# Mutating a minibinder against a Pseudomonadota metal-binding protein

The target is a metal-binding protein from Pseudomonadota.

Target sequence: MRRPLLALALGLGLAGVAAAESATLTVHKDPNCGCCGAWVEHMTAAGFRVEVRNTHDLVSVKQAHGVPRGLASCHTAVIEGHVIEGHVPAEDVRRFLAEARSGEGLAVPGMPVGSPGMEVPGHGTDDYQVVRFRAGESGGEVYSRHP

Starting binder sequence: SEDEEIERMEKELRKMIRILIYRLKRVEENGKGEEAEEEKRQLMRMIQSFILELFILVEYNDENKEEEERRR

This is the structural model for those sequences.
Amino acid sequence: MRRPLLALALGLGLAGVAAAESATLTVHKDPNCGCCGAWVEHMTAAGFRVEVRNTHDLVSVKQAHGVPRGLASCHTAVIEGHVIEGHVPAEDVRRFLAEARSGEGLAVPGMPVGSPGMEVPGHGTDDYQVVRFRAGESGGEVYSRHP
Amino acid sequence: SEDEEIERMEKELRKMIRILIYRLKRVEENGKGEEAEEEKRQLMRMIQSFILELFILVEYNDENKEEEERRR
Repeated sequence: MRRPLLALALGLGLAGVAAAESATLTVHKDPNCGCCGAWVEHMTAAGFRVEVRNTHDLVSVKQAHGVPRGLASCHTAVIEGHVIEGHVPAEDVRRFLAEARSGEGLAVPGMPVGSPGMEVPGHGTDDYQVVRFRAGESGGEVYSRHP
Repeated sequence: SEDEEIERMEKELRKMIRILIYRLKRVEENGKGEEAEEEKRQLMRMIQSFILELFILVEYNDENKEEEERRR
């Protein structure tokens, strides 16, 4: 009974001590944007690891990430090098990340009522689209339709 | 066109701000208790968020138009 150790904990595990947690979703928002904060909560509840970077200069953030003018929203997030612009549903983000190519992102332009973080009691959900885009190019294509 | 989409978004944002401000006023005049207080907080949060988006949209559009003109 003096053999305390089963080395099968796998010397392999030593290199894996920093086993990957899910990738971090970095959210740039105005500190006073309550609906942006509600979207952060939506993403956290869906299992994303979220880090918030409050800023008063979202214009510079959007420029740096090549967000198309016609797709801009109240917050800009980045995960695995992909831009997630605005109130994109977590399920669309998850599906997109499984297939995304370098330089692609998703956007919900503006702030459609009823999108995640934009719920208004007594209002339905506006029709809105999630748009897939390439950073630095104008426009994009419909990725999903909501409701 | 991209300019037409931006104009449409601006118009919609301004409309929503006005609608939410009127709704907030009605809740302040008619509502009482915890439910009314929560609705007021929600409406104020949304109004502020829409105003911030409108400001960002206008500034971002202005910056990009100036940059495009310089590249010609």

All structures here, and the binding outcomes drawn from them, are computed rather than measured.

## Design 1

With p.Ser49Asp and p.Tyr60Leu, is the binder predicted to become less sticky toward the target?

Prediction: Yes, far less sticky. In the starting design, the first baseline, Ser49 hydrogen-bonds to the backbone of target Gly34 and Cys35. Binder Tyr60 rests against target Val59, Lys62, Gln63, Val67, Arg69 and Ala72 and bonds to the backbone there. The variant cannot be placed reliably, so its contacts are unknown. Losing tyrosine's ring and hydroxyl is a plausible cause.

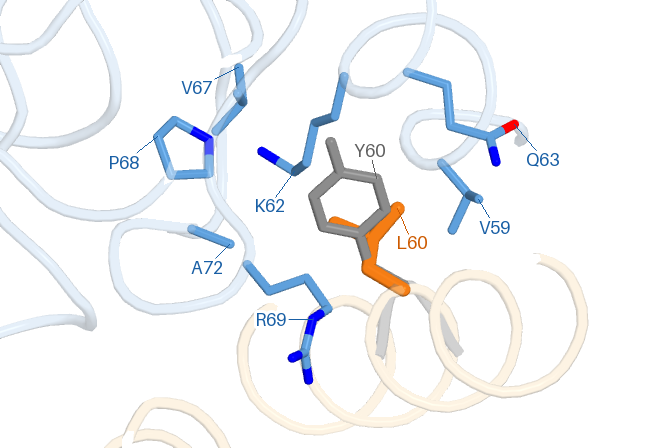
Binder p.Tyr60Leu, overlaid on the baseline pose, with the old side chain gray, the new one orange and target residues, including Lys62 and Val67, blue. Dashes in these pictures mark polar contacts in a single prediction; a bond that most other predictions lack is treated as absent in the text.

## Design 2

Is the variant with p.Met9Ser and p.Gln42His expected to outperform the baseline at binding?

Prediction: No, it underperforms. Binder Met9 lies against target Gly70 and Pro109, whereas the short serine makes no lasting contact. Binder His42 keeps glutamine's contact with target Pro121 and adds a hydrogen bond to the target's Glu119 backbone. The lost nonpolar contact may outweigh that gain.

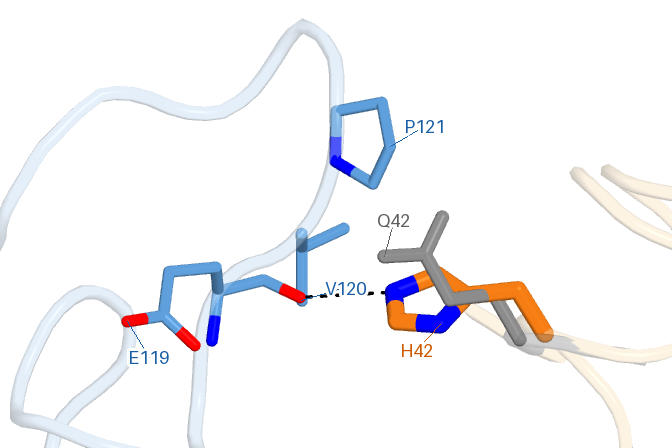
Binder p.Gln42His beside target Glu119, Val120 and Pro121.

## Design 3

True or false: would p.Leu57Ala with p.Glu68Gln outperform the baseline in modelled binding?

Prediction: False, it would underperform. Binder Leu57 only grazes target Arg69 and Ala72, and alanine loses even that. Neutral Gln68 gives up the binder's salt bridge from Glu68 to target Arg69. Other contacts shift too, so the cost could come from the missing charge, the smaller side chain or both.

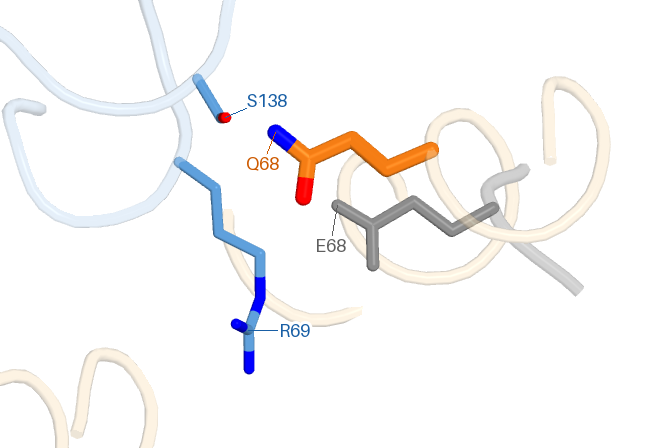
Binder p.Glu68Gln near target Arg69 and Ser138, with the old binder overlaid on the new pose.

## Design 4

Do p.Leu57Met and p.Glu59Asp make the modelled binder less sticky?

Prediction: Yes, less sticky. Binder Met57 loses leucine's light touch on the target, and the shorter Asp59 only brushes target Val59, which Glu59 leans on. Both designs replacing Leu57 fare worse, hinting that it supports the binder's local shape, though neither isolates it.

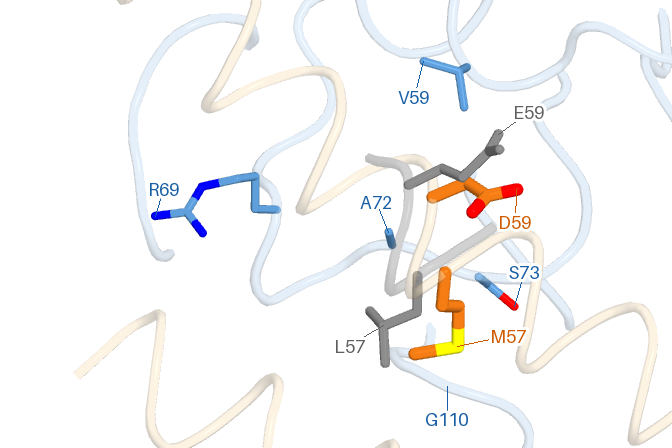
Binder p.Leu57Met and p.Glu59Asp with target Val59, Arg69 and Ala72.

## Design 5

Does the variant with p.Glu63Arg and p.Asn64Glu outperform the baseline in predicted binding?

Prediction: Yes, it outperforms, and becomes the baseline. Binder Glu63 simply rests on target Val59. Arginine keeps that contact and adds a salt bridge to target Asp57 and hydrogen bonds to target Ser60 and Gln63. Binder Glu64 retains asparagine's contact with target Arg69 and also bonds to target Gln63. These long, charged side chains probably suit this polar patch, though their shares cannot be separated.

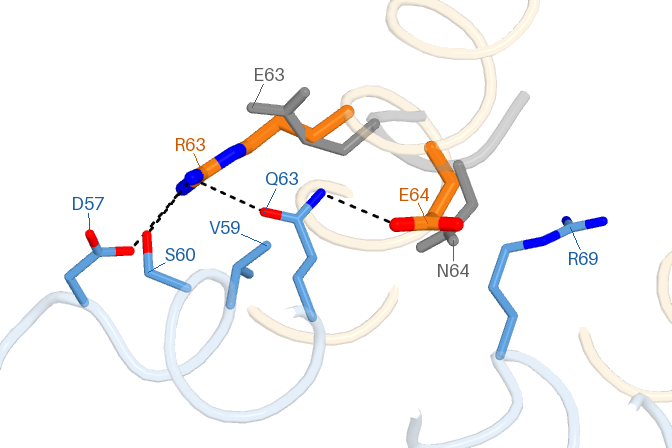
Binder p.Glu63Arg and p.Asn64Glu with target Asp57, Ser60, Gln63 and Arg69.

## Design 6

True or false: would p.Ile6Asp with p.Ser49Trp beat the baseline in computed binding?

Prediction: False, it would fall far short. Binder Asp6 touches target Arg69, as isoleucine does, and adds a salt bridge. Binder Trp49 still meets target Gly34 and Cys35, but without serine's hydrogen bonds to their backbone. A bulky ring seems ill suited to this spot, although losing Ile6 may also matter.

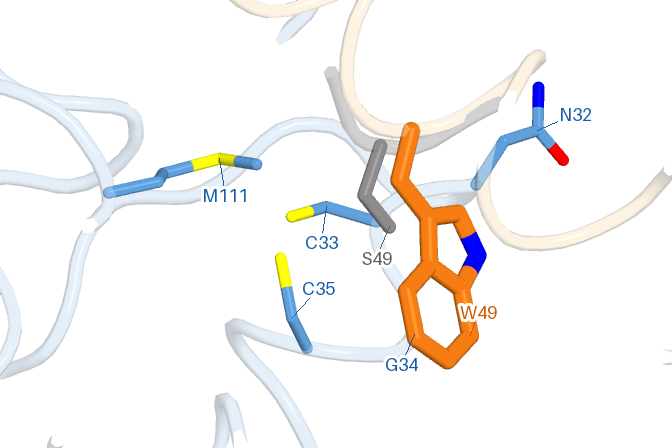
Binder p.Ser49Trp beside target Cys33, Gly34 and Cys35.

## Design 7

With p.Ile6Thr and p.Ser49Met, is the binder expected to become less sticky?

Prediction: Yes, less sticky. Binder Thr6 preserves the contact with target Arg69. Binder Met49, like tryptophan, touches target Gly34 and Cys35 but loses the backbone hydrogen bonds. This suggests that position 49 needs a polar partner for that backbone, though position 6 again changes alongside it.

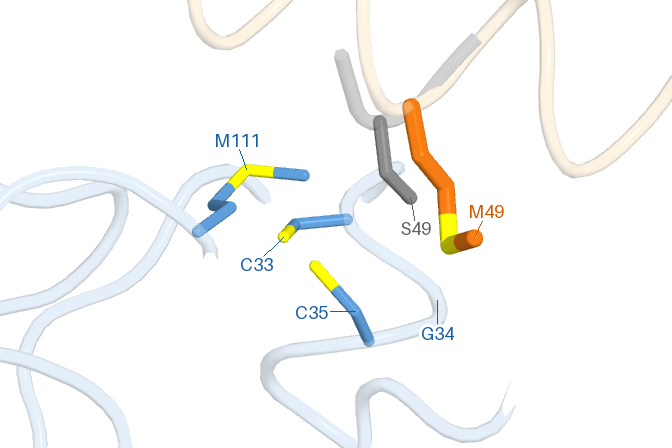
Binder p.Ser49Met beside target Gly34, Cys35 and Met111.

## Design 8

Is the variant with p.Asn61Trp and p.Arg63Asn predicted to outperform the baseline at binding?

Prediction: No, it underperforms. Binder Trp61 replaces asparagine's hydrogen bond to target Arg69 with bonds involving the backbone, and lies against that arginine. Binder Asn63 still touches target Val59 but loses Arg63's links to target Asp57, Ser60 and Gln63. Dismantling that polar network is the likelier cost.

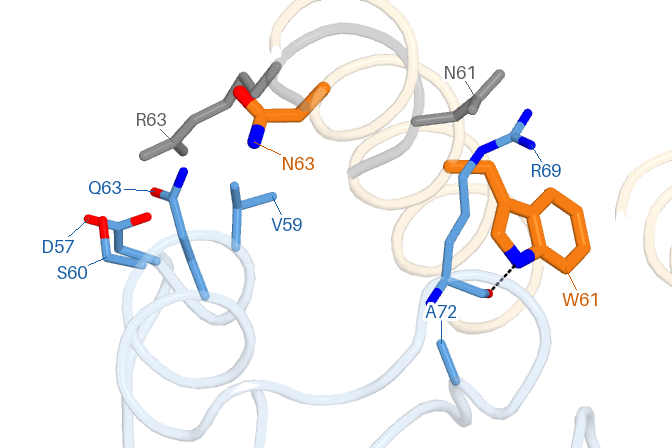
Binder p.Arg63Asn and p.Asn61Trp with target Asp57, Ser60, Gln63 and Arg69.

## Design 9

True or false: would p.Glu2Trp with p.Asn61Glu outperform the baseline in modelled binding?

Prediction: False, it would underperform by a wide margin. In the baseline, binder Glu2 forms a salt bridge with target Arg69, and binder Asn61 hydrogen-bonds to it. The variant docks differently: Glu61 has no stable partner, and Trp2 occupies the patch around target Lys62 and Val67 where binder Tyr60 normally sits. The new ring may compete for that site.

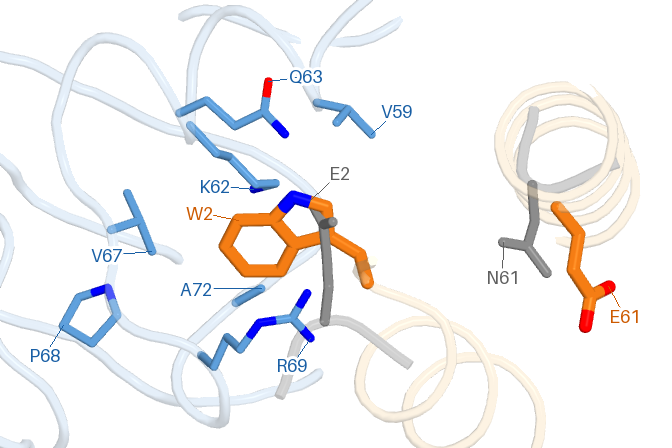
Binder p.Glu2Trp and p.Asn61Glu with target Lys62, Val67 and Arg69, the old binder overlaid on the new pose.

## Design 10

Are p.Glu2Asp and p.Gln42Val predicted to make the binder less sticky?

Prediction: No, about equally sticky, and the baseline stays. Binder Asp2 loses glutamate's salt bridge and backbone bond to target Arg69, but touches target Arg69 and Gly70 and hydrogen-bonds to target Ser138. Binder Val42 settles against target Pro121, which glutamine only skims in this baseline. The gains and losses may cancel.

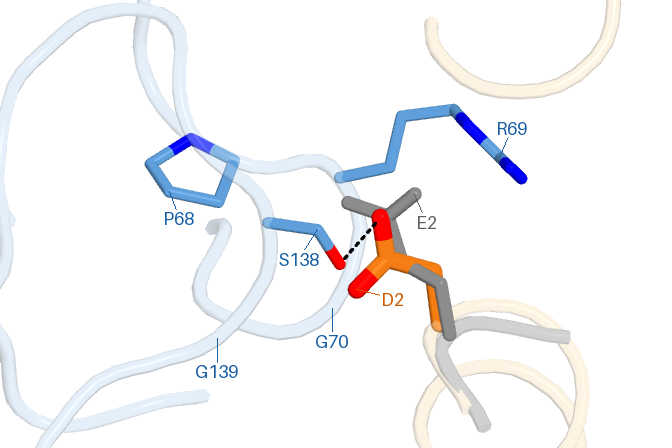
Binder p.Glu2Asp near target Arg69, Gly70 and Ser138.

## Design 11

Does the variant with p.Phe50Leu and p.Glu53Asp outperform the baseline in computed binding?

Prediction: No, it underperforms. Binder Phe50 spans target Met111 and Met118, while leucine reaches only the latter. Binder Asp53 still touches target Cys74 and Met111, but loses glutamate's contact with target Ser73 and its bond to the Cys74 backbone. Both replacements are smaller, so lost reach is a reasonable explanation.

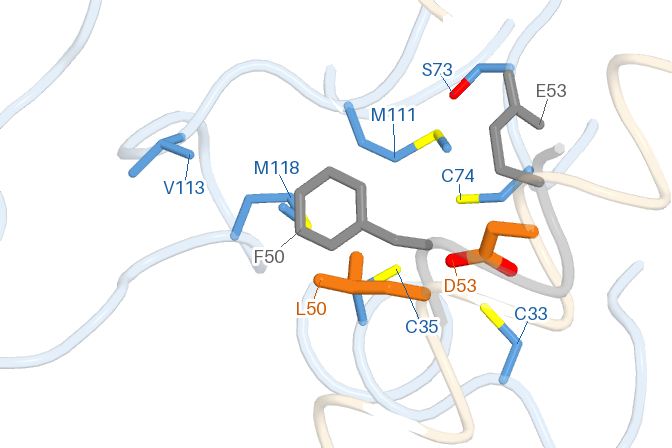
Binder p.Glu53Asp and p.Phe50Leu with target Ser73, Cys74, Met111 and Met118.

## Design 12

True or false: would p.Ile6Asn with p.Met16Leu beat the baseline in predicted binding?

Prediction: False, it would do far worse. Binder Asn6 keeps isoleucine's contact with target Arg69, while Leu16 hardly reaches target Val113, where Met16 rests. Binder Tyr60 also loses contact with target Val67. These modest changes do not explain so large a drop.

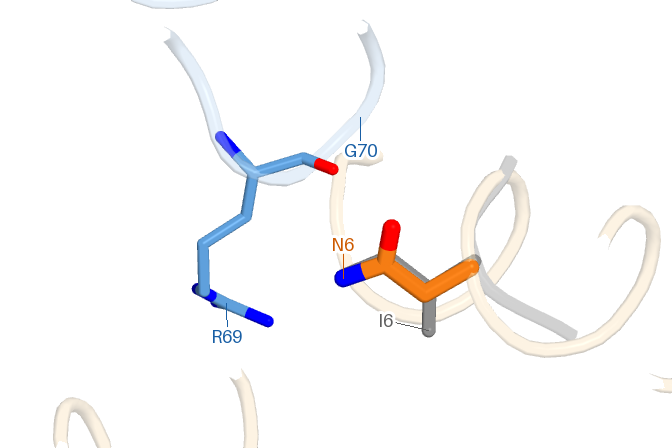
Binder p.Ile6Asn beside target Arg69 and Gly70.

## Design 13

With p.Glu5Lys and p.Glu59Gln, does the modelled binder become less sticky?

Prediction: No, about equally sticky, so neither mutation is kept. Binder position 5 only grazes the target near Gly70 with either charge. Binder Gln59 removes a negative charge close to target Asp57 but loosens the contact with target Val59, a trade that may balance out. Binder Glu2 also swaps target Arg69 for the backbone of target Gly139.

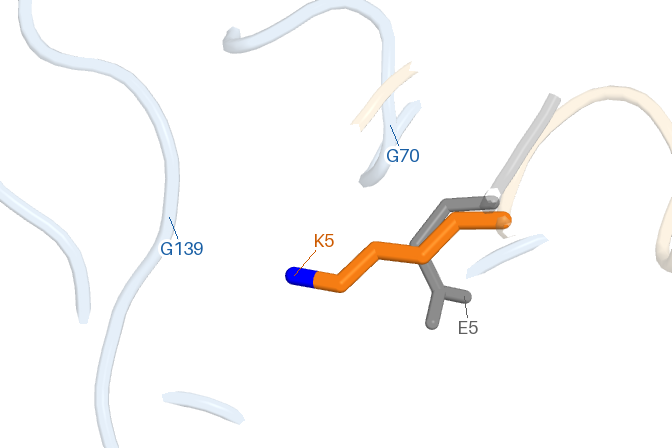
Binder p.Glu5Lys near target Gly70 and Gly139.

## Design 14

Is the variant with p.Ser49Asp and p.Asn61Asp expected to outperform the baseline at binding?

Prediction: Yes, it outperforms, and both mutations join the baseline. Binder Asp49 keeps serine's hydrogen bonds to the backbone of target Gly34 and Cys35 and now nestles against both; a carboxylate is a good acceptor for backbone NH groups. Binder Asp61 turns a hydrogen bond with target Arg69 into a salt bridge. Either could supply the gain. Since Asp49 is accommodated here, p.Tyr60Leu looks the likelier culprit in design 1.

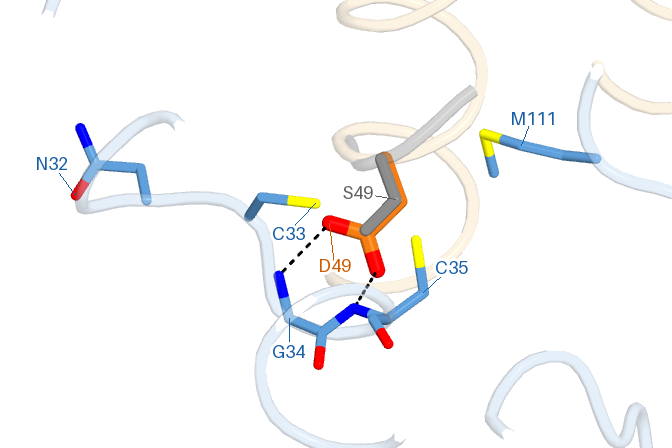
Binder p.Ser49Asp beside target Cys33, Gly34 and Cys35.

## Design 15

True or false: would p.Met9Gln with p.Glu53Phe outperform the baseline in modelled binding?

Prediction: False, the two would roughly tie, and the baseline stands. Binder Gln9 trades methionine's contacts with target Gly70 and Pro109 for a hydrogen bond to the Gly70 backbone. Binder Phe53 loses glutamate's bond to the target's Cys74 backbone but spreads onto target Ala72 and Gly110. Broader contact may compensate for the missing bond.

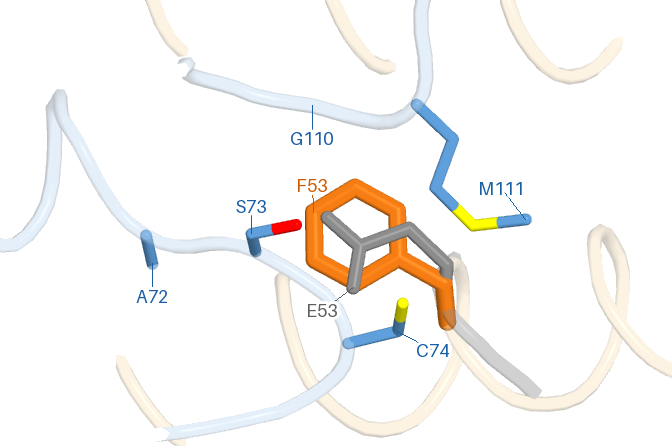
Binder p.Glu53Phe with target Ala72, Ser73, Cys74, Gly110 and Met111.

## Design 16

Are p.Glu53Ile and p.Ile56Met expected to leave the binder less sticky?

Prediction: Yes, far less sticky. In the baseline, binder Glu53 sits against target Ser73, Cys74 and Met111, while Ile56 lightly touches the surface around target Lys62 and Cys74. The variant has no dependable placement, so no new contacts explain the drop. Branched isoleucine may offer neither glutamate's hydrogen bond nor phenylalanine's breadth, but binder Met56 could also be responsible.

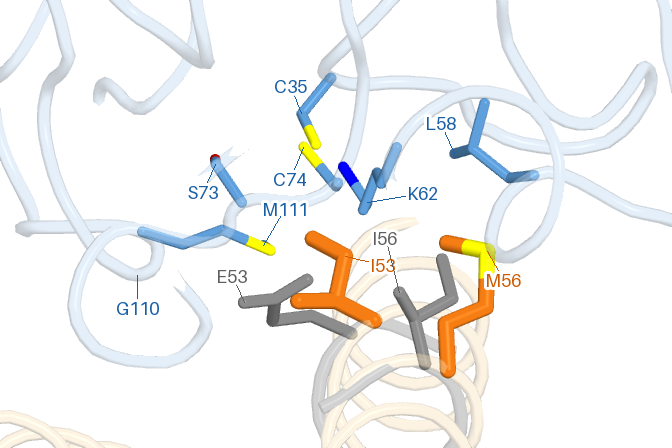
Binder p.Glu53Ile and p.Ile56Met, overlaid on the baseline pose, with target Lys62, Ser73, Cys74 and Met111.

## Design 17

Does the variant with p.Glu2Gln and p.Ile19Val outperform the baseline in predicted binding?

Prediction: No, they perform about alike, and the baseline is retained. Binder Gln2 loses the salt bridge with target Arg69 but keeps the bond to its backbone and adds another to that of target Gly70, suggesting the charge is dispensable. Binder position 19 makes no lasting target contact with either side chain.

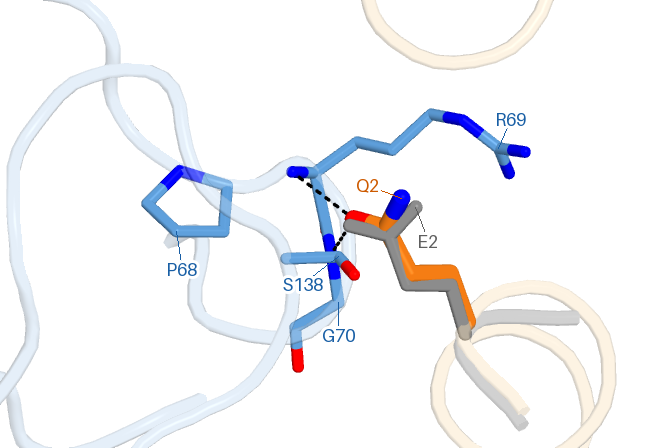
Binder p.Glu2Gln near target Arg69, Gly70 and Ser138.

## Which design fares best overall?

Design 14 does. It carries p.Ser49Asp, p.Asn61Asp, p.Glu63Arg and p.Asn64Glu, has a confidently modelled interface, and is predicted to bind far better than the start.

Final binder sequence: SEDEEIERMEKELRKMIRILIYRLKRVEENGKGEEAEEEKRQLMRMIQDFILELFILVEYDDREKEEEERRR

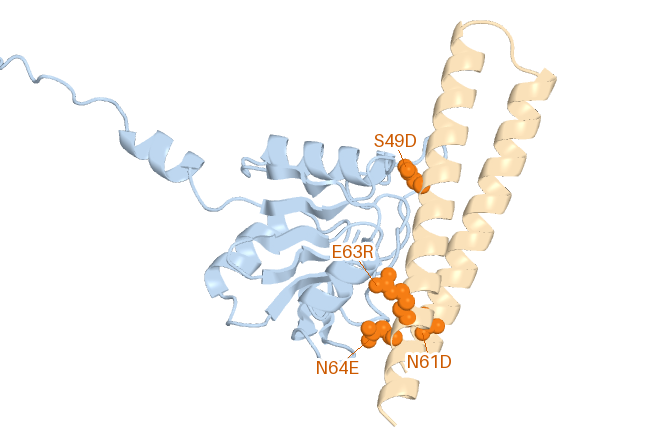
The final complex, with the target pale blue, the binder pale orange and side chains that differ from the start as orange spheres.

## What does this target want from a binder?

The predictions favor an interface carried mainly by the binder's second helix, although paired mutations make each position's role an inference. They favor a small hydrogen-bond acceptor, aspartate or serine, at position 49, facing the backbone of target Gly34 and Cys35. They also favor keeping binder Phe50 against target Met111 and Met118, and binder Tyr60 in the patch around target Lys62 and Val67. Binder position 53 appears to need reach, from glutamate or phenylalanine.

Further along that helix, the predictions favor complementary charges and hydrogen bonds: binder Asp61 toward target Arg69, binder Arg63 toward target Asp57, and binder Glu64 toward target Gln63. On the first helix, they favor retaining Ile6, Met16 and a long side chain at position 9, while position 2 accepts glutamate, aspartate or glutamine.

The binder changes they disfavor are bulky nonpolar residues at 49, smaller ones at 50 or 60, aspartate or isoleucine at 53, replacement of Leu57, and tryptophan at 2, which may draw the binder into a different pose.